Reshaping a minibinder against a Leptospira TerB family protein

The target is a TerB family tellurite resistance protein from Leptospira, or possibly one domain of it: MKMNYAKVLVSIWSYSCMADGIFHQKEGSLVGQMVKALFEEGCIFFDHQGEKTSIISELSDVFENPLPVKTVRNFSEGNPIMAAGFYEDACVIVSMDGALTKKEREFLDDLAKELEISSMDKKNIESRILEKKK

The starting design is a helical minibinder of 91 residues: SEVEEVRKELLEKLEKLGIEAREELKDSEDLKLIKEKFYTLEGQFNSHLREAVYYPELRTPENREIMKKIMKIIQELKDYIEDKEEELENN

Predicted starting complex, target first:
Amino acid sequence: MKMNYAKVLVSIWSYSCMADGIFHQKEGSLVGQMVKALFEEGCIFFDHQGEKTSIISELSDVFENPLPVKTVRNFSEGNPIMAAGFYEDACVIVSMDGALTKKEREFLDDLAKELEISSMDKKNIESRILEKKK
Amino acid sequence: SEVEEVRKELLEKLEKLGIEAREELKDSEDLKLIKEKFYTLEGQFNSHLREAVYYPELRTPENREIMKKIMKIIQELKDYIEDKEEELENN
């Protein structure tokens, strides 16, 4: 994936980690591991080896100061499958620490509206990602 | 495993789409249909790529090899579609 896509993804991770108003040091470490996994699994392509540290630092800055949700929506405009993918990413992150809180449910519902996710896609994603955790 | 089978199915669908695109793409209507199929499969790939990011147990040599093949076909097919789109716009 290209750098702009990676920034959008990390922004989704940021929103999702902060959804219940409780951001823990464990979640920050996990996000750092996921950013590293993006590179190790070959998800982000580099032109120069010396730029890897700079790109990791840039994505860490995006996590602390995420893109506006409207920018994420505009990035996926005209591509409903990509938008559904971003909603799925949010569901994965909020599901990592157990049962869904009320604030996390409200966040997911608001995000689905902002990304214009169909009711069918929303139901299918939640069934696959959230219900297996119960 | 079920995860490996899903990825193998995606690979097969992309290989079939690649053959279809090279043999059956004649005009703008064909291009539109092939692009729609491509975007669907690309979306599935992007989802599967991130699963190895979220679930360390999927970071296996077998899964990486399948995903690497899928990534290569996606890039080749994307380039081919873009070239054909440009070609049809110039005619």

The site is largely helical. From the binder's second helix, Val53 rests against target Trp13, Met34, Ala37 and Leu38. Binder Tyr54 hydrogen-bonds to target Trp13 and Asp89 amid several hydrophobic side chains, while binder Arg50 hydrogen-bonds to target Tyr5 and forms a salt bridge with Asp89. To one side, binder Arg59 and Arg64 meet target Glu41.

All structures and binding outcomes here are computed predictions, not measurements. Each candidate carries mutations in the binder and is compared with the template, the best design so far.

The binder bearing G43L+R50L+R59K+M71H is predicted to stick to the target less well than the template. It has no reliable docking position, so explanations must rest on the old contacts. Leucine at 50 can supply neither the hydrogen bond to target Tyr5 nor the charge for Asp89, a plausible cause among four changes.

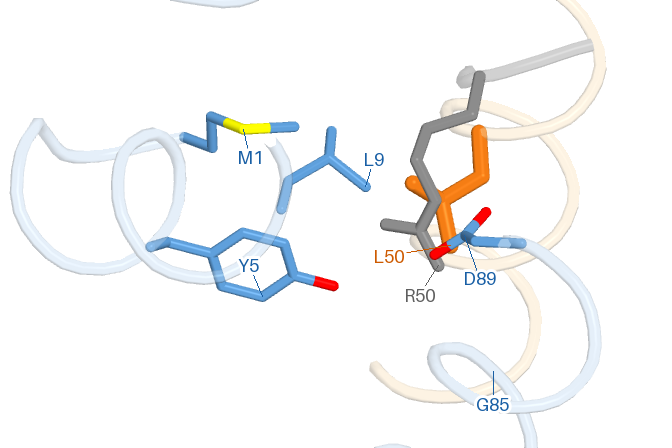
R50L overlaid on the earlier pose near target Tyr5, Leu9 and Asp89, with the old side chain gray, the new one orange and target residues blue. Dashes in these pictures mark polar contacts in a single prediction; some don't hold up in repeat predictions, and the text doesn't count them.

The computed effect of L49F+R50M is strongly unfavorable, and the complex is left undefined. Methionine keeps much of arginine's reach but cannot pair with target Asp89. Phenylalanine may also be too bulky where binder Leu49 lay against target Cys43.

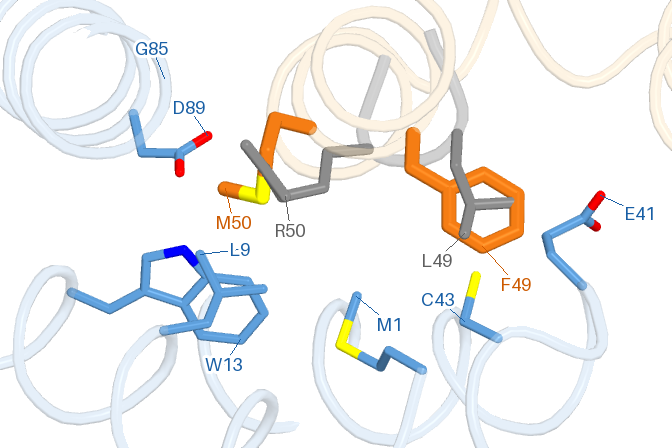
R50M and L49F overlaid on the earlier pose, with target Leu9, Cys43 and Asp89.

Set against the template, Y39F+T40H+V53F shows inferior predicted binding and an uncertain placement. Binder Tyr39 had no lasting contact, and Thr40 leaned on target Ile81. Binder Val53 was already closely surrounded, so an aromatic ring there may not fit.

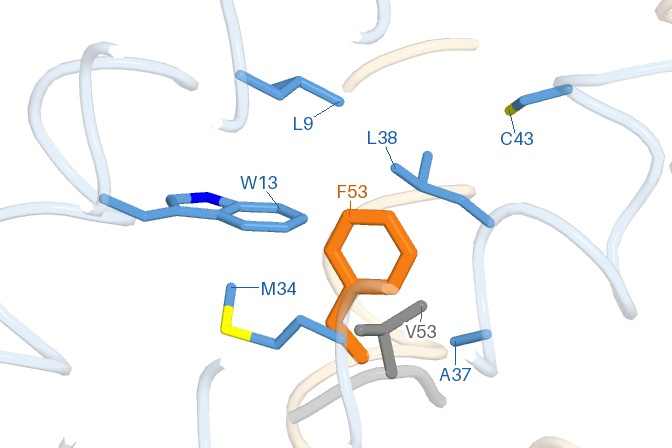
V53F with target Trp13, Met34, Ala37 and Leu38.

Predicted binding after R50Q+V53L+R59G is much weaker, with no settled arrangement. Glutamine can hydrogen-bond but offers target Asp89 no charge, leucine reshapes the packing against target Trp13, and glycine removes the loop side chain that met target Glu41. Any of these could contribute.

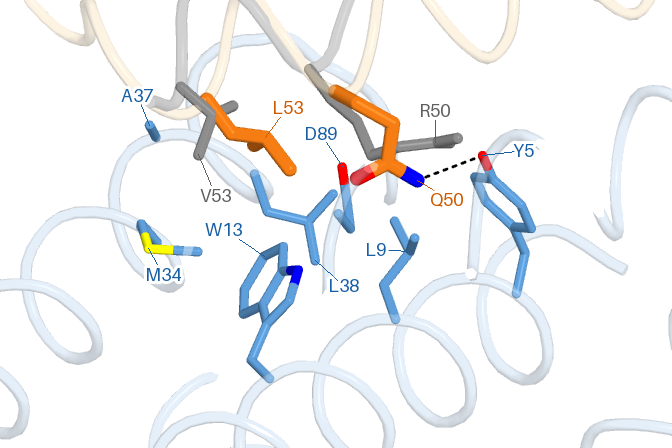
V53L and R50Q with target Tyr5, Trp13, Leu38 and Asp89.

Upon R50H+A52K+V53E, the complex is expected to form far less readily, and its geometry is unresolved. Glutamate at 53 would bring a charge into a hydrophobic patch, which is usually costly. Histidine at 50 is shorter than arginine and mostly neutral, while lysine crowds the spot where binder Ala52 met target Glu41.

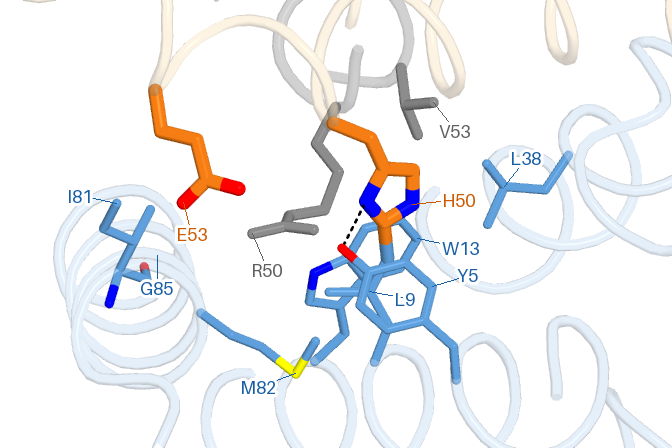
R50H and V53E with target Tyr5, Leu9, Trp13 and Leu38.

L49E+A52N+R59Y is a strongly affinity-reducing change in the model, leaving no dependable pose. All three residues sat along the target's stretch from Glu41 to Cys43. Adding an acid and removing an arginine near Glu41 probably makes a poor electrostatic match.

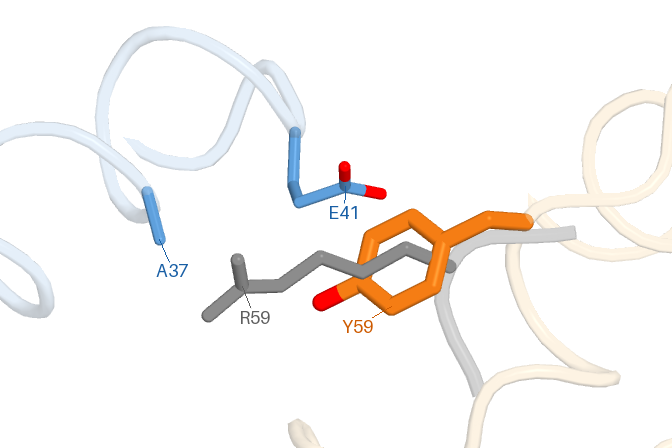
R59Y overlaid on the earlier pose beside target Ala37 and Glu41.

The binder bearing Y39S+R50L+Y54F is predicted to hold the target more weakly than the template, without a clear binding mode. Phenylalanine keeps the ring at 54 but lacks the hydroxyl that bonded to target Trp13 and Asp89. With Arg50 also gone, Asp89 loses both polar partners on the binder, a likely penalty.

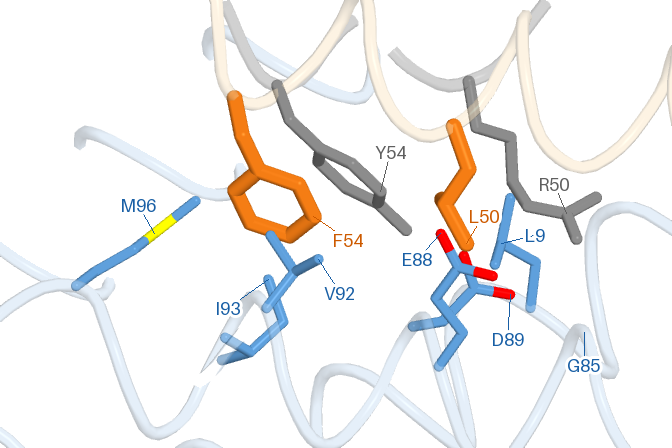
Y54F and R50L overlaid on the earlier pose, with target Leu9, Asp89, Val92 and Ile93.

T40E+N46A+L58F has essentially no computed effect, and the template stays. Glutamate at 40 only grazes target Ile81, position 46 still brushes target Tyr5, and 58 remains out of contact. Binder Arg50 trades target Leu9 for Gly85, and binder Tyr54 loses target Ile93 and Met96. These outer contacts appear tolerant of change.

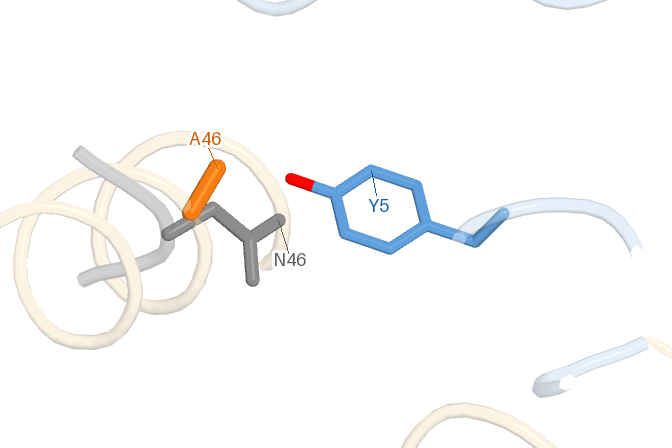
N46A beside target Tyr5.

Compared with the template, S47T+R64D has poorer predicted binding and cannot be placed with confidence. Binder Ser47 only skimmed target Glu88, but Arg64, on the third helix, formed a salt bridge with target Glu41. Aspartate would turn that attraction into repulsion.

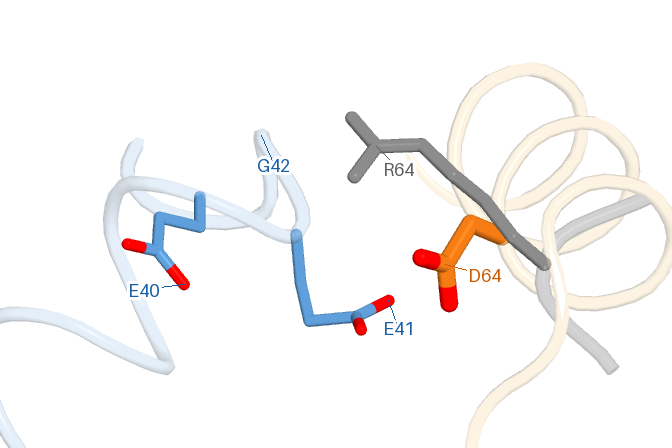
R64D with target Glu40, Glu41 and Gly42.

Modelled binding after T40D+R64L is weaker, and the docking is again uncertain. Leucine cannot keep the salt bridge to target Glu41, and aspartate is a poor neighbor for target Ile81. Since an acid at 40 was tolerated earlier, the missing arginine is the likelier cause.

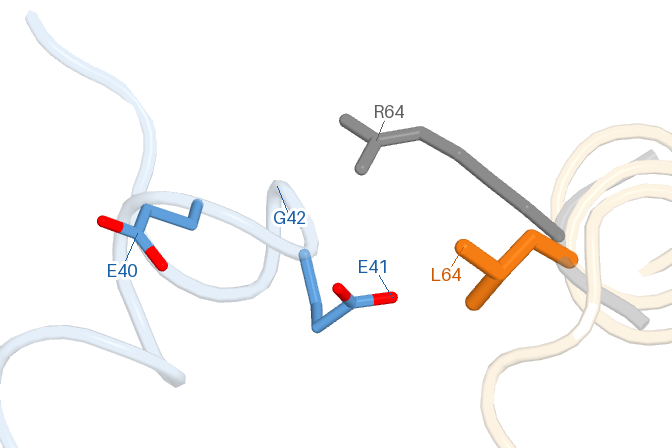
R64L overlaid on the earlier pose near target Glu40, Glu41 and Gly42.

Upon N46S+M71I, the complex is predicted to form about as readily, so the template is kept. The binder shifts, yet both positions remain marginal. Serine brushes target Tyr5 and Met82, and isoleucine, like the methionine before it, just reaches target Gly42.

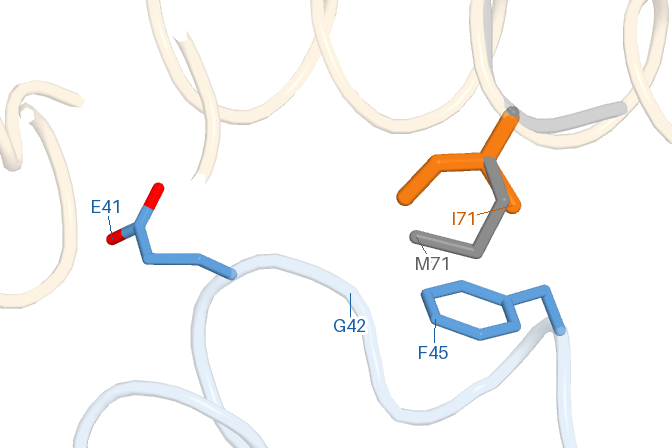
M71I near target Glu41, Gly42 and Phe45, with the old binder overlaid on the new pose.

V53I+Y54F is an affinity-reducing change by prediction, with no trustworthy structure. Both mutations are conservative: one adds a carbon against the patch around target Trp13, and the other removes a hydrogen-bonding hydroxyl. This suggests that hydrophobicity alone is not enough here, though the two effects cannot be separated.

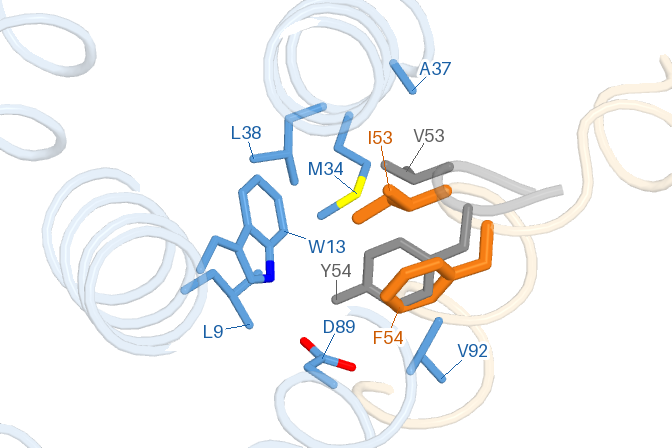
Y54F and V53I with target Trp13, Met34, Leu38 and Asp89.

The binder bearing V53M+Y54N+R64Y is expected to stick far less well than the template and finds no consistent position. Methionine replaces compact valine with a long chain, asparagine gives up the ring that covered target Trp13 and Val92, and tyrosine has no charge for target Glu41. Three likely anchors are disturbed together.

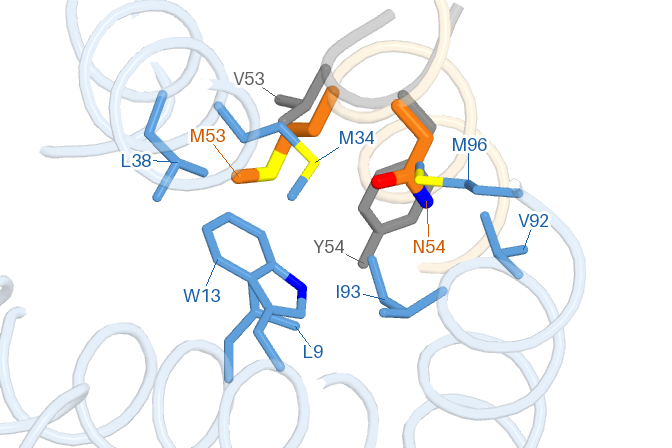
V53M and Y54N overlaid on the earlier pose, with target Trp13, Met34, Leu38 and Val92.

L49S+A52K+R64S+M71L is computed to be unfavorable, and its interface is unresolved. Serine at 49 offers target Cys43 little hydrophobic surface, and serine at 64 cannot form the salt bridge with target Glu41. The new lysine at 52, though near that acid, apparently does not compensate.

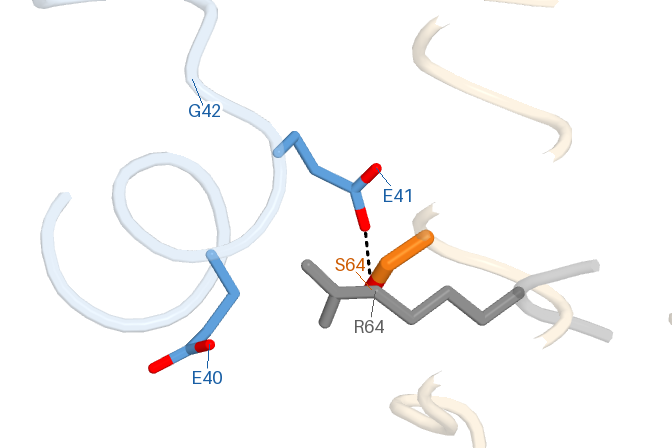
R64S with target Glu40, Glu41 and Gly42.

Set against the template, G43A+Q75D shows superior predicted binding and becomes the new template. Binder Gly43 hardly reached target Ile81, whereas alanine's methyl group rests on it. Alanine also favors a helix and is much smaller than the leucine tried earlier. Binder Asp75 makes no lasting contact, and Tyr54 loses target Met96. Ala43 is the more visible explanation, but it is not tested alone.

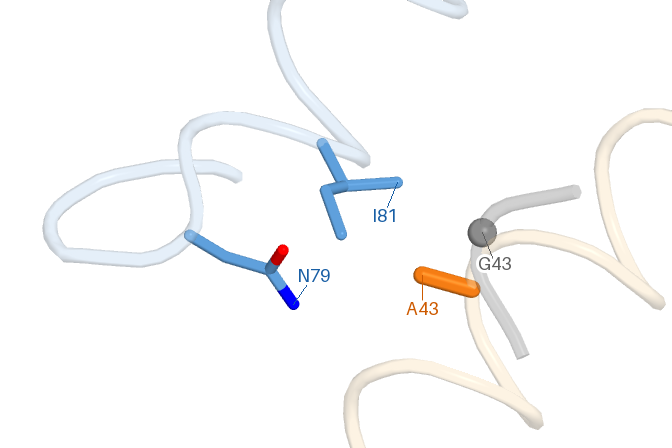
G43A with target Asn79 and Ile81.

Predicted binding after K13Q+L49V+R50K+M71Q is much stronger, and all four mutations are carried forward. Lysine at 50 keeps the hydrogen bond to target Tyr5, the packing on Leu9 and the salt bridge with Asp89. Unlike the other replacements there, it is fully charged, which probably explains why it is tolerated. The smaller Val49 exchanges target Cys43 for Met1, Glu41 and Gly42. Position 71 moves from target Phe45 to Cys43 and Phe46, and its glutamine hydrogen-bonds to the backbone of target Met1. Binder Gln13 stays out of the interface.

Elsewhere, binder Phe45 meets target Met1, and salt bridges join binder Glu42 to target Lys2 and binder Lys78 to target Asp47. Engaging the target's N-terminus may underlie the gain, though no single mutation can claim it.

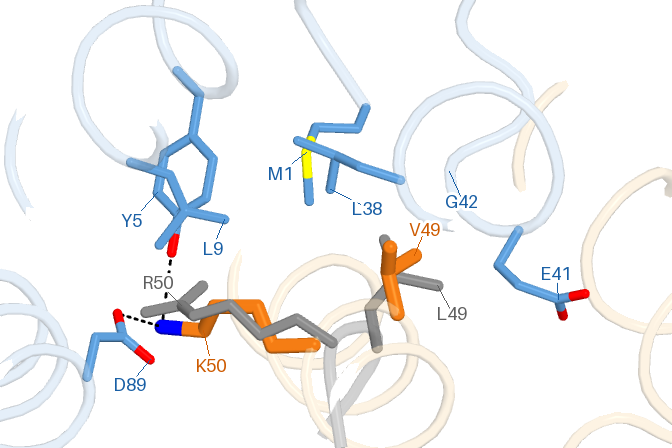
R50K and L49V with target Met1, Tyr5, Glu41 and Asp89.

Upon G18R+E42N+S47N, the complex is predicted to form more readily, and this candidate becomes the template. Binder Asn47 hydrogen-bonds to the backbone of target Ile81, where serine had no steady partner. Nearby, binder Tyr39 gains a backbone hydrogen bond to target Asn79, and binder Ala43 settles against target Ile81 and Met82. These additions seem to outweigh the salt bridge to target Lys2 that Asn42 gives up, along with some lost packing on target Met1 and Glu41. Binder Arg18 does not contact the target.

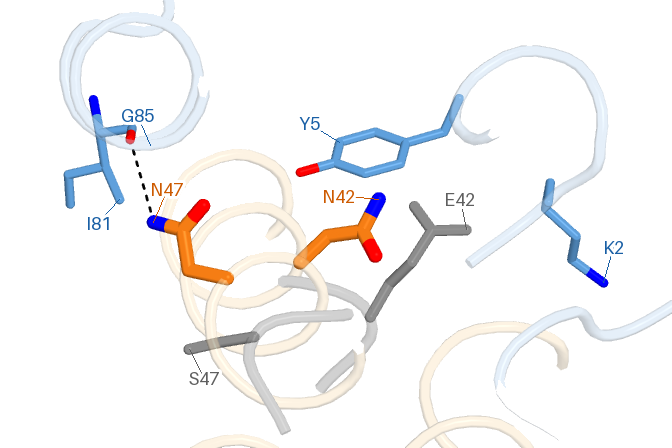
S47N and E42N with target Lys2, Tyr5, Ile81 and Gly85.

The best design overall carries K13Q+G18R+E42N+G43A+S47N+L49V+R50K+M71Q+Q75D. It has a confidently modelled interface and far better predicted binding than the start: SEVEEVRKELLEQLEKLRIEAREELKDSEDLKLIKEKFYTLNAQFNNHVKEAVYYPELRTPENREIMKKIQKIIDELKDYIEDKEEELENN

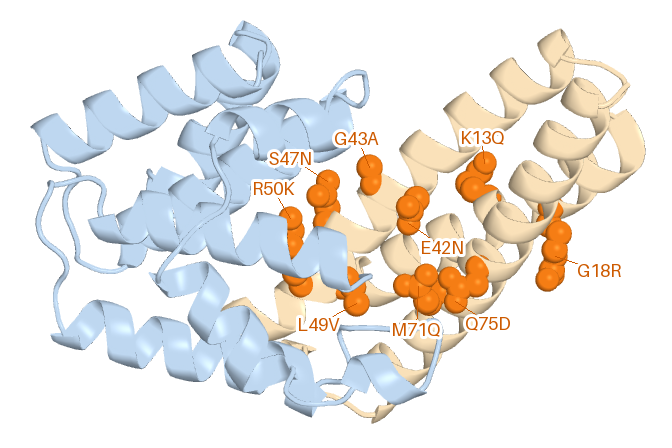
The final complex, with the target pale blue, the binder pale orange and side chains that differ from the start as orange spheres.

The predictions favor a core of four binder positions: a long, positive side chain at 50 for target Tyr5 and Asp89, compact valine at 53 for the hydrophobic patch around target Trp13, tyrosine with its hydroxyl at 54, and arginine at 64 for target Glu41. Arginine at 59 also seems worth keeping.

Around that core, they favor small hydrophobic residues at 43 and 49 and an asparagine at 47 that reaches the target backbone. In the final model, binder Gln71 lies against target Phe45, and binder Asp75 pairs with target Lys2, though it also sits near the like-charged target Asp47.

The changes to avoid are losing the positive charge at 50 or 64, enlarging or charging 53, removing the hydroxyl at 54, and placing a bulky or polar residue at 49. Because every candidate combines mutations, each of these preferences is an inference from groups of changes.